Student: What is the target?

Tutor: It is the UPF0235 protein KC929_02990 from a Patescibacteria bacterium, possibly just one domain of it. The site is mostly beta strands, with neighbouring loops and the N-terminus.

Student: The binder is an antibody Fv, numbered sequentially along each chain.

Target sequence: MENKIRIAVRVQPNARVNRVEKVGVVSYRVMTTASPEAGKANQAVIKLLAKHLGVAASLITLISGGNARDKVFQIQT

Starting design: VH: EVQLVESGGGLVQPGGSLRLSCAASGFTFSNIFMHWVRQAPGKGLEWVAVINAIFGETAYADSVKGRFTISADTSKNTAYLQMNSLRAEDTAVYYCARYNLDINFALAYWGQGTLVTVSS VL: DIQMTQSPSSLSASVGDRVTITCRASQDVFSFLAWYQQKPGKAPKLLIYSASNLASGVPSRFSGSGSGTDFTLTISSLQPEDFATYYCQQFLIDPWTFGQGTKVEIK

Co-folded model of the target and the binder:
Amino acid sequence: MENKIRIAVRVQPNARVNRVEKVGVVSYRVMTTASPEAGKANQAVIKLLAKHLGVAASLITLISGGNARDKVFQIQT
Amino acid sequence: EVQLVESGGGLVQPGGSLRLSCAASGFTFSNIFMHWVRQAPGKGLEWVAVINAIFGETAYADSVKGRFTISADTSKNTAYLQMNSLRAEDTAVYYCARYNLDINFALAYWGQGTLVTVSS
Amino acid sequence: DIQMTQSPSSLSASVGDRVTITCRASQDVFSFLAWYQQKPGKAPKLLIYSASNLASGVPSRFSGSGSGTDFTLTISSLQPEDFATYYCQQFLIDPWTFGQGTKVEIK
């Protein structure tokens, strides 16, 4: 069942601002002030994406790239 | 089994219009997310357009922006490419293509293509 | 726009040869790169996604490597069915762009 979509995200932790920038139909650049520790950065990125996309954060899960800058998230729709 | 079938290609004069269709089957559909990719005779692949019907988003190659419009009818599991103001350089085989969710955006499913010839 | 440049544009090789094709992006595309195979008169077929992951049903003699701007497709032991044109493609930044292709021909 295809009630899901994936997005590609490049994350910049320790940034000066929190910002989501759409760079393609399936891709985003996310800047976060959060530290690069995987749990903290990933949670900060999920919150920023949820706000930007207008979806509940609980519907966004990390699929790949836990400690990497190039991450893939899945959004339940 | 997943299938994508393009239709609507043909011969058209410069300045004319055509509408291509891409009918999808074998998916359990809650969305339409479809790309068009074209290939001029003897040339490489050129991405043309994408629609993400879930978020209502489209994008186009600069070479077609303003002339081509991608759309979808989710009730028919079909994507469309409306091509207006056609030029000789638009002559190509047009493929529709789609990702498989598990392969993270790469185009896993392709139709067999429909030929568009723009010639006076 | 991101340009994708493949090298070589064509090559001749024999069955059993190791074949290497490179792809260079004009900007950092991280790991968001795919490789496709296309035979004459056919639609492209996905080989590699996310730079290094083998697509389902693709023989293990194919491999992909690289990240950022420099990527490589390798065929470890060329088989008769591998004579085709190969394309790289980035999908990080719209518009999505393909390399110009590399034709692999029998020697």

How is each swap judged?

Tutor: Against the working design, the best so far. Every structure and every change in binding is computed by a model, and none is measured.

Student: What does VH Asn52Leu do, in CDR-H2?

Tutor: It is superior by the score and enters the working design. Asn only grazes the target's Ile5 and Val25, whereas Leu packs against both, and VH Glu57 now meets Val25 too. A hydrocarbon side chain probably suits this greasy patch better than a polar amide.

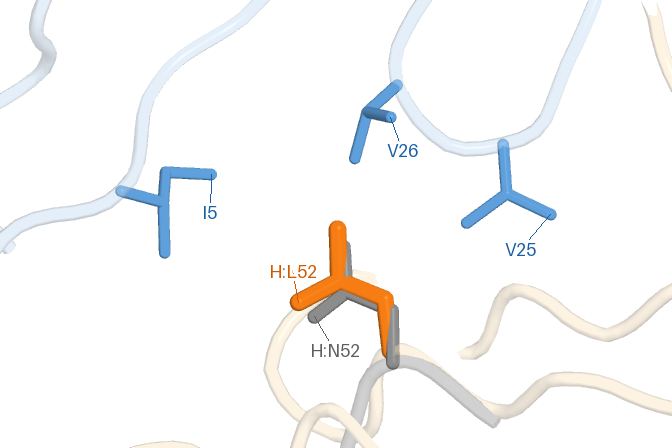
VH Asn52Leu beside target Ile5, Val25 and Val26, with the old side chain gray, the new one orange and the target blue. Throughout, dashed lines are the polar contacts of just the one model drawn; some don't hold up in repeat predictions, and the text doesn't count them.

Student: And VH Leu52Pro?

Tutor: That is inferior by the score, so Leu stays. Pro makes no lasting contact with the target, and VH Glu57 loses its salt bridge to target Lys22. The ring likely lacks the reach to cover Ile5 and Val25.

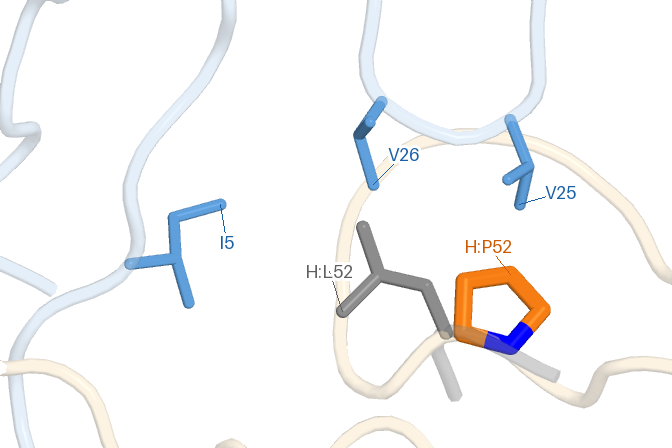
VH Leu52Pro with target Ile5, Val25 and Val26.

Student: What about VH Phe27Trp with VH Leu101Arg?

Tutor: The pair is level by the score and is not kept. In CDR-H1, Trp only brushes the target's Glu2, where Phe packs. In CDR-H3, Arg gives up Leu's packing on target Lys4, Ile5 and Arg6, and its backbone hydrogen bond to Arg6. VH Asp102 gains such a bond, which may compensate.

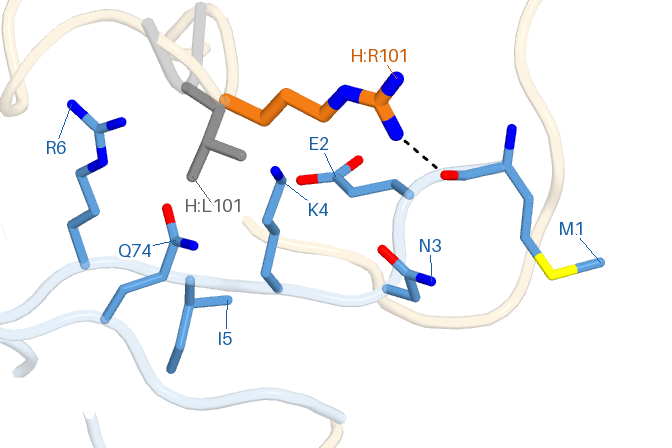
VH Leu101Arg with target Met1 through Arg6 and Gln74.

Student: How does VH Leu52Phe fare?

Tutor: By the score it is inferior, and Leu remains. Phe still covers target Ile5 and Val25, though VH Glu57 slips off Val25. The contacts explain little, but a bulky, flat ring may fit less comfortably.

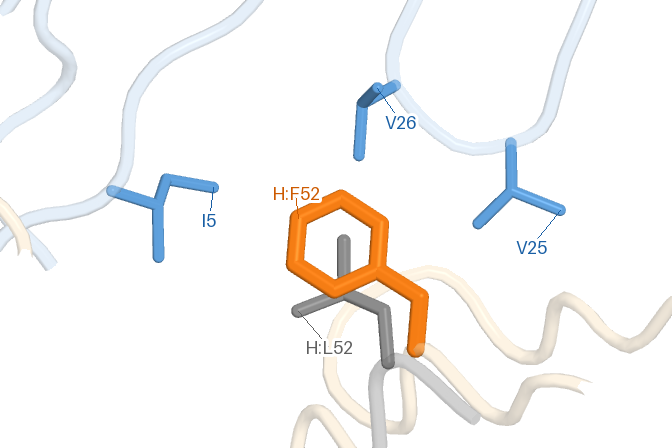
VH Leu52Phe against target Ile5, Val25 and Val26.

Student: What happens with VL Phe30Ser and VL Phe32Trp, in CDR-L1?

Tutor: Together they are superior by the score, and both are carried forward. Ser trades Phe's packing on target Arg10 for a hydrogen bond to Asp70, while VL Asp28 gains a salt bridge to Arg10. Trp keeps the contact with target Ala8, but here lacks Phe's with Asp70 and Val72. The new polar pairings may help, though this trial cannot divide the credit.

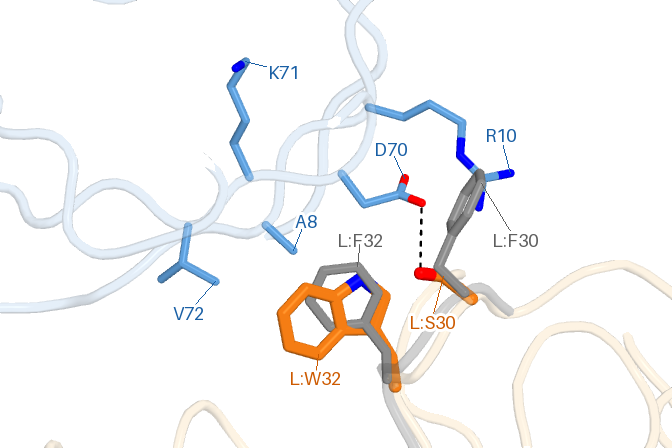
VL Phe30Ser and Phe32Trp near target Ala8, Arg10, Asp70, Lys71 and Val72.

Student: And VH Ser30His, in CDR-H1?

Tutor: The score is essentially unchanged, so Ser stays. His loses a hydrogen bond to the backbone of target Glu2 and the contact with Asn3. It preserves the packing on Met1 and the backbone-to-backbone bond with Glu2, which may matter more.

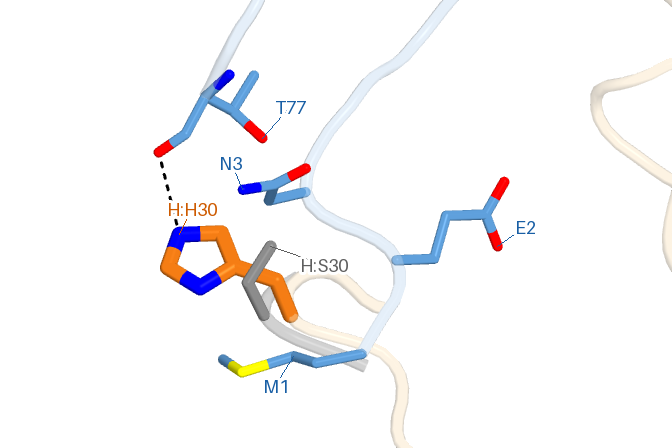
VH Ser30His with target Met1, Glu2, Asn3 and Thr77.

Student: What does VL Leu92Ala do, in CDR-L3?

Tutor: It ties by the score and is set aside. Both residues hydrogen-bond to target Ser27 through their backbone, so Leu's side chain seems to add little.

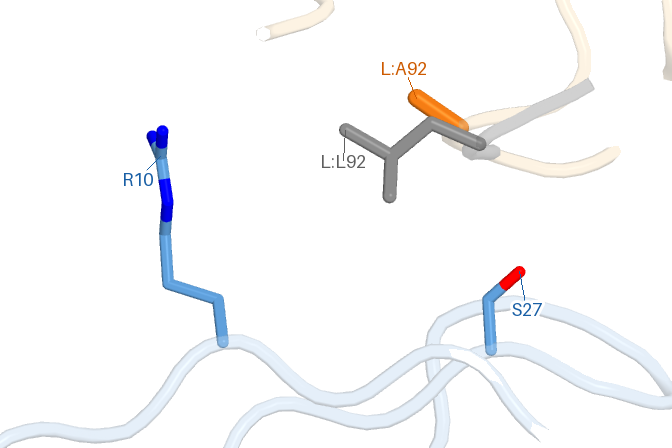
VL Leu92Ala near target Arg10 and Ser27.

Student: How about VH Phe29Leu with VH Phe55Leu?

Tutor: The combination is inferior by the score and is dropped. Phe55, in CDR-H2, rests on the target's Ile5, Val55 and Ile75, while the smaller Leu merely skims Ile5. Position 29 loses its faint touch on target Glu2, and VH Thr28 and Ser30 lose their hydrogen bonds to that residue. Either thinner hydrophobic cover or a shifted CDR-H1 could be responsible.

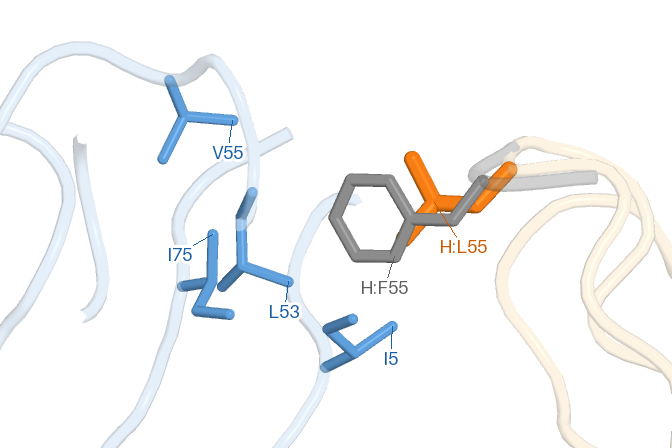
VH Phe55Leu with target Ile5, Leu53, Val55 and Ile75.

Student: And VH Phe29Tyr with VL Asp94Val?

Tutor: That is far inferior by the score, so neither is kept. In CDR-L3, Val still touches target Gly24, but Asp's hydrogen bonds to the backbone of Val23 and Val25 vanish. Val has no polar side chain to offer there. Tyr gains packing on target Glu2 and Asn3, yet VH Thr28 and Ser30 again lose their backbone bonds to Glu2. Both swaps may contribute.

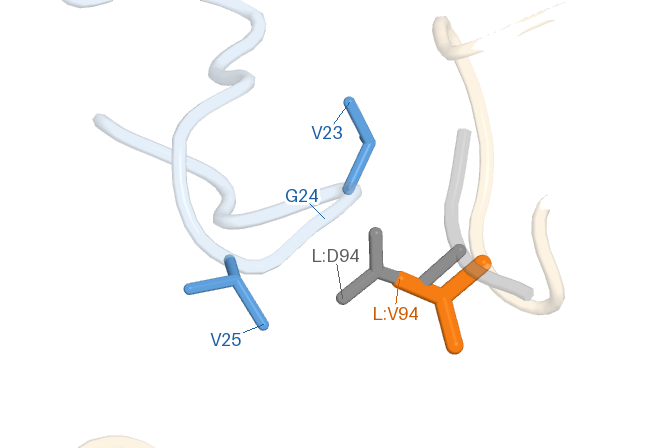
VL Asp94Val beside target Val23, Gly24 and Val25.

Student: What comes of VH Phe105Pro, in CDR-H3?

Tutor: It is inferior by the score, and Phe remains. The aromatic ring spans the target's Arg6, Ile7, Ala8, Val26 and Val72, whereas Pro reaches only Val26. VH Leu101 also loses its hold on Ile5 and Arg6, suggesting that Pro both uncovers this surface and disturbs the loop.

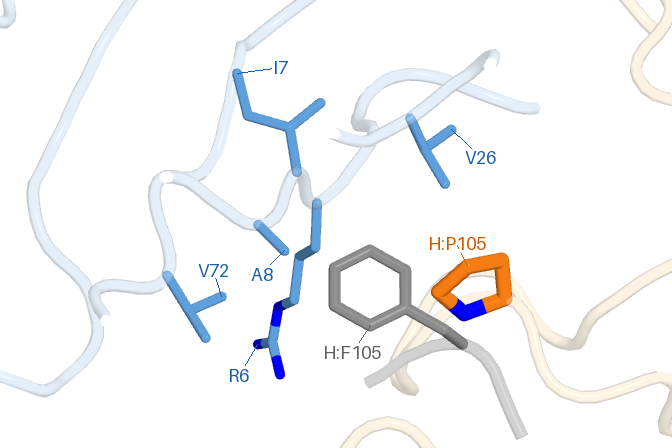
VH Phe105Pro with target Arg6, Ile7, Ala8, Val26 and Val72.

Student: What about VL Leu92Asp?

Tutor: This swap is superior by the score and joins the working design. Asp retains the backbone bond to target Ser27 and adds salt bridges to Arg10 and Arg29, although VL Asp28 gives up its own to Arg10. A negative charge plausibly engages these arginines as neither Leu nor Ala can.

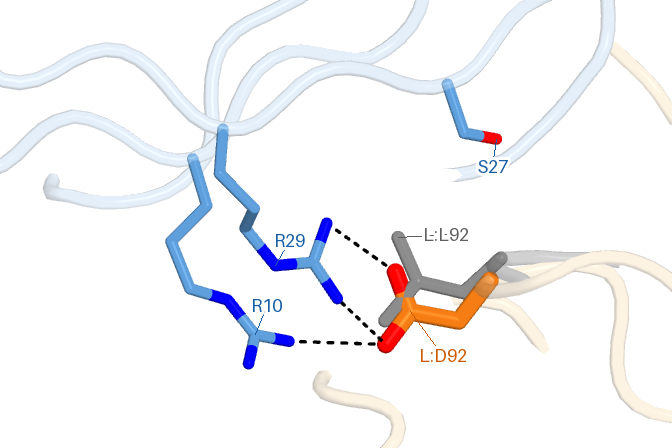
VL Leu92Asp with target Arg10, Ser27 and Arg29.

Student: And VH Asn31Glu with VH Ile54Leu?

Tutor: By the score the pair is inferior, so it is discarded. In CDR-H1, Glu loses Asn's light contact with target Glu2 and Ile5. In CDR-H2, Leu packs on target Thr77 just as Ile does. Elsewhere, VH Phe27 leaves target Met1 and VH Glu57 stops packing on Lys22. Repulsion from Glu2 is conceivable, but neither swap is tested alone.

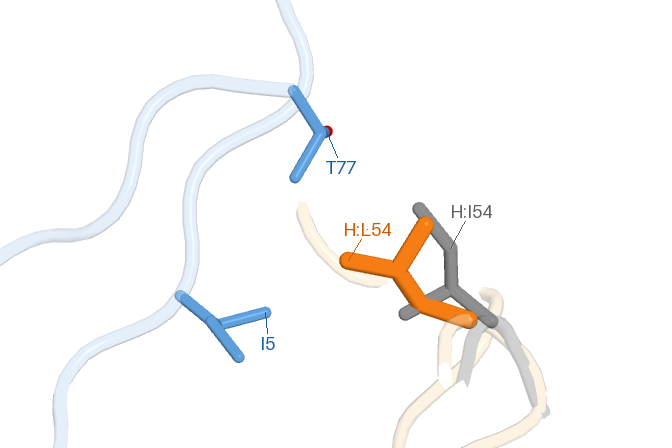
VH Ile54Leu near target Ile5 and Thr77.

Student: How do VH Tyr99Leu and VL Ile93Pro fare together?

Tutor: They come out even by the score, leaving the working design as it is. In CDR-H3, Leu loses Tyr's glancing contact with target Lys4, Ile5 and Arg6. In CDR-L3, Pro meets target Val23 as Ile does. VH Asp102 gains a salt bridge to Lys4 but sits near the like-charged Glu2, so gains and losses may cancel.

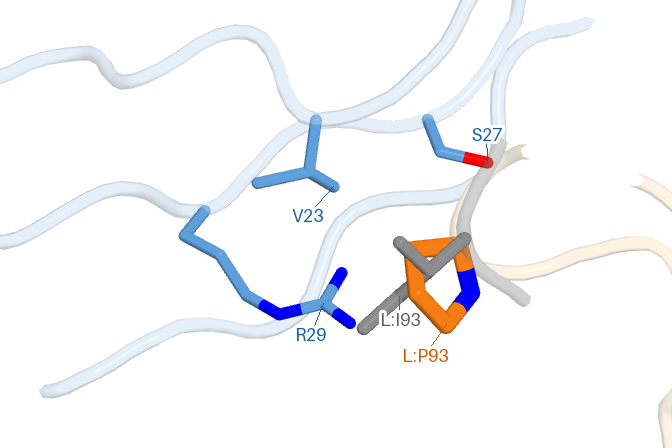
VL Ile93Pro with target Val23, Ser27 and Arg29.

Student: What does VL Asp92Asn do?

Tutor: It is inferior by the score, and Asp stays. Asn has a similar shape and keeps the bond to target Ser27, but the salt bridges to Arg10 and Arg29 disappear. VL Asp28 regains Arg10, apparently without making up the difference. This points to charge as Asp's advantage.

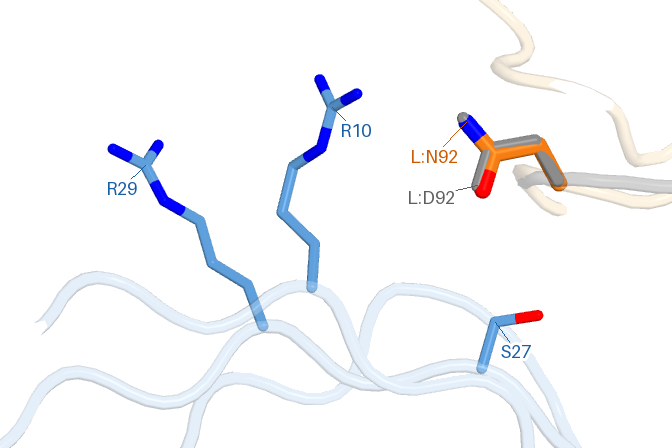
VL Asp92Asn beside target Arg10, Ser27 and Arg29.

Student: And VL Trp32Phe?

Tutor: The reversal is inferior by the score, so Trp is retained. In the current working design, Trp packs on target Ala8, Asp70 and Val72, while Phe misses Val72. The larger ring seems useful in its own right, though coverage of Val72 varies between designs and may not be the whole reason.

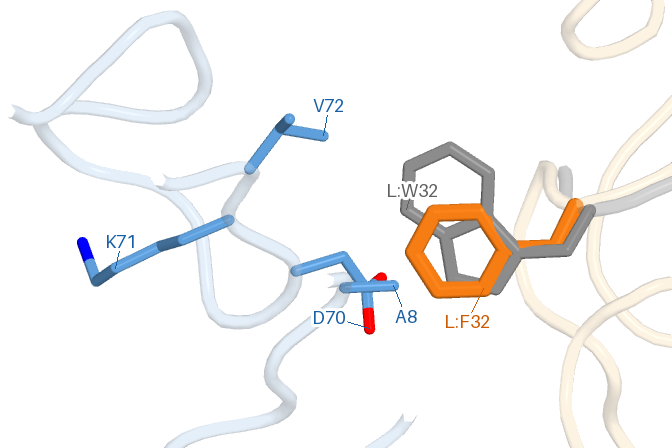
VL Trp32Phe with target Ala8, Asp70, Lys71 and Val72.

Student: Which design is best overall?

Tutor: The one carrying VH Asn52Leu and VL Phe30Ser, Phe32Trp and Leu92Asp. It is far superior to the start by the score, with a confidently predicted interface.

Final design: VH: EVQLVESGGGLVQPGGSLRLSCAASGFTFSNIFMHWVRQAPGKGLEWVAVILAIFGETAYADSVKGRFTISADTSKNTAYLQMNSLRAEDTAVYYCARYNLDINFALAYWGQGTLVTVSS VL: DIQMTQSPSSLSASVGDRVTITCRASQDVSSWLAWYQQKPGKAPKLLIYSASNLASGVPSRFSGSGSGTDFTLTISSLQPEDFATYYCQQFDIDPWTFGQGTKVEIK

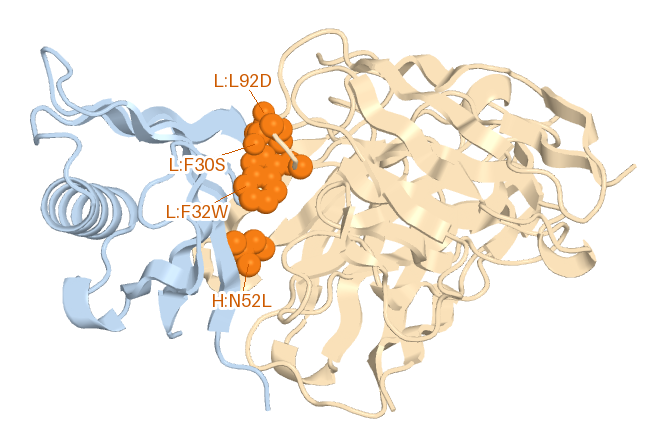
The whole final complex, with the target pale blue, the binder pale orange and side chains that differ from the start as orange spheres.

Student: So what does this target want from a binder?

Tutor: The predictions favor hydrophobic cover combined with well-placed charge. They prefer Leu at VH 52 against target Ile5 and Val25, Phe at VH 105 across Arg6 to Ala8, Val26 and Val72, and Trp at VL 32 over Ala8. Asp at VL 92 answers the target's Arg10 and Arg29.

On evidence from paired swaps only, they also favor Phe at VH 55 on target Ile5, Val55 and Ile75, Ser at VL 30 beside Asp70, and Asp at VL 94 along the backbone of Val23 to Val25. They argue against Pro at VH 52 or 105, Asn or Phe at VH 52, an uncharged VL 92 and, more tentatively, changes that break CDR-H1's backbone bonds to target Glu2.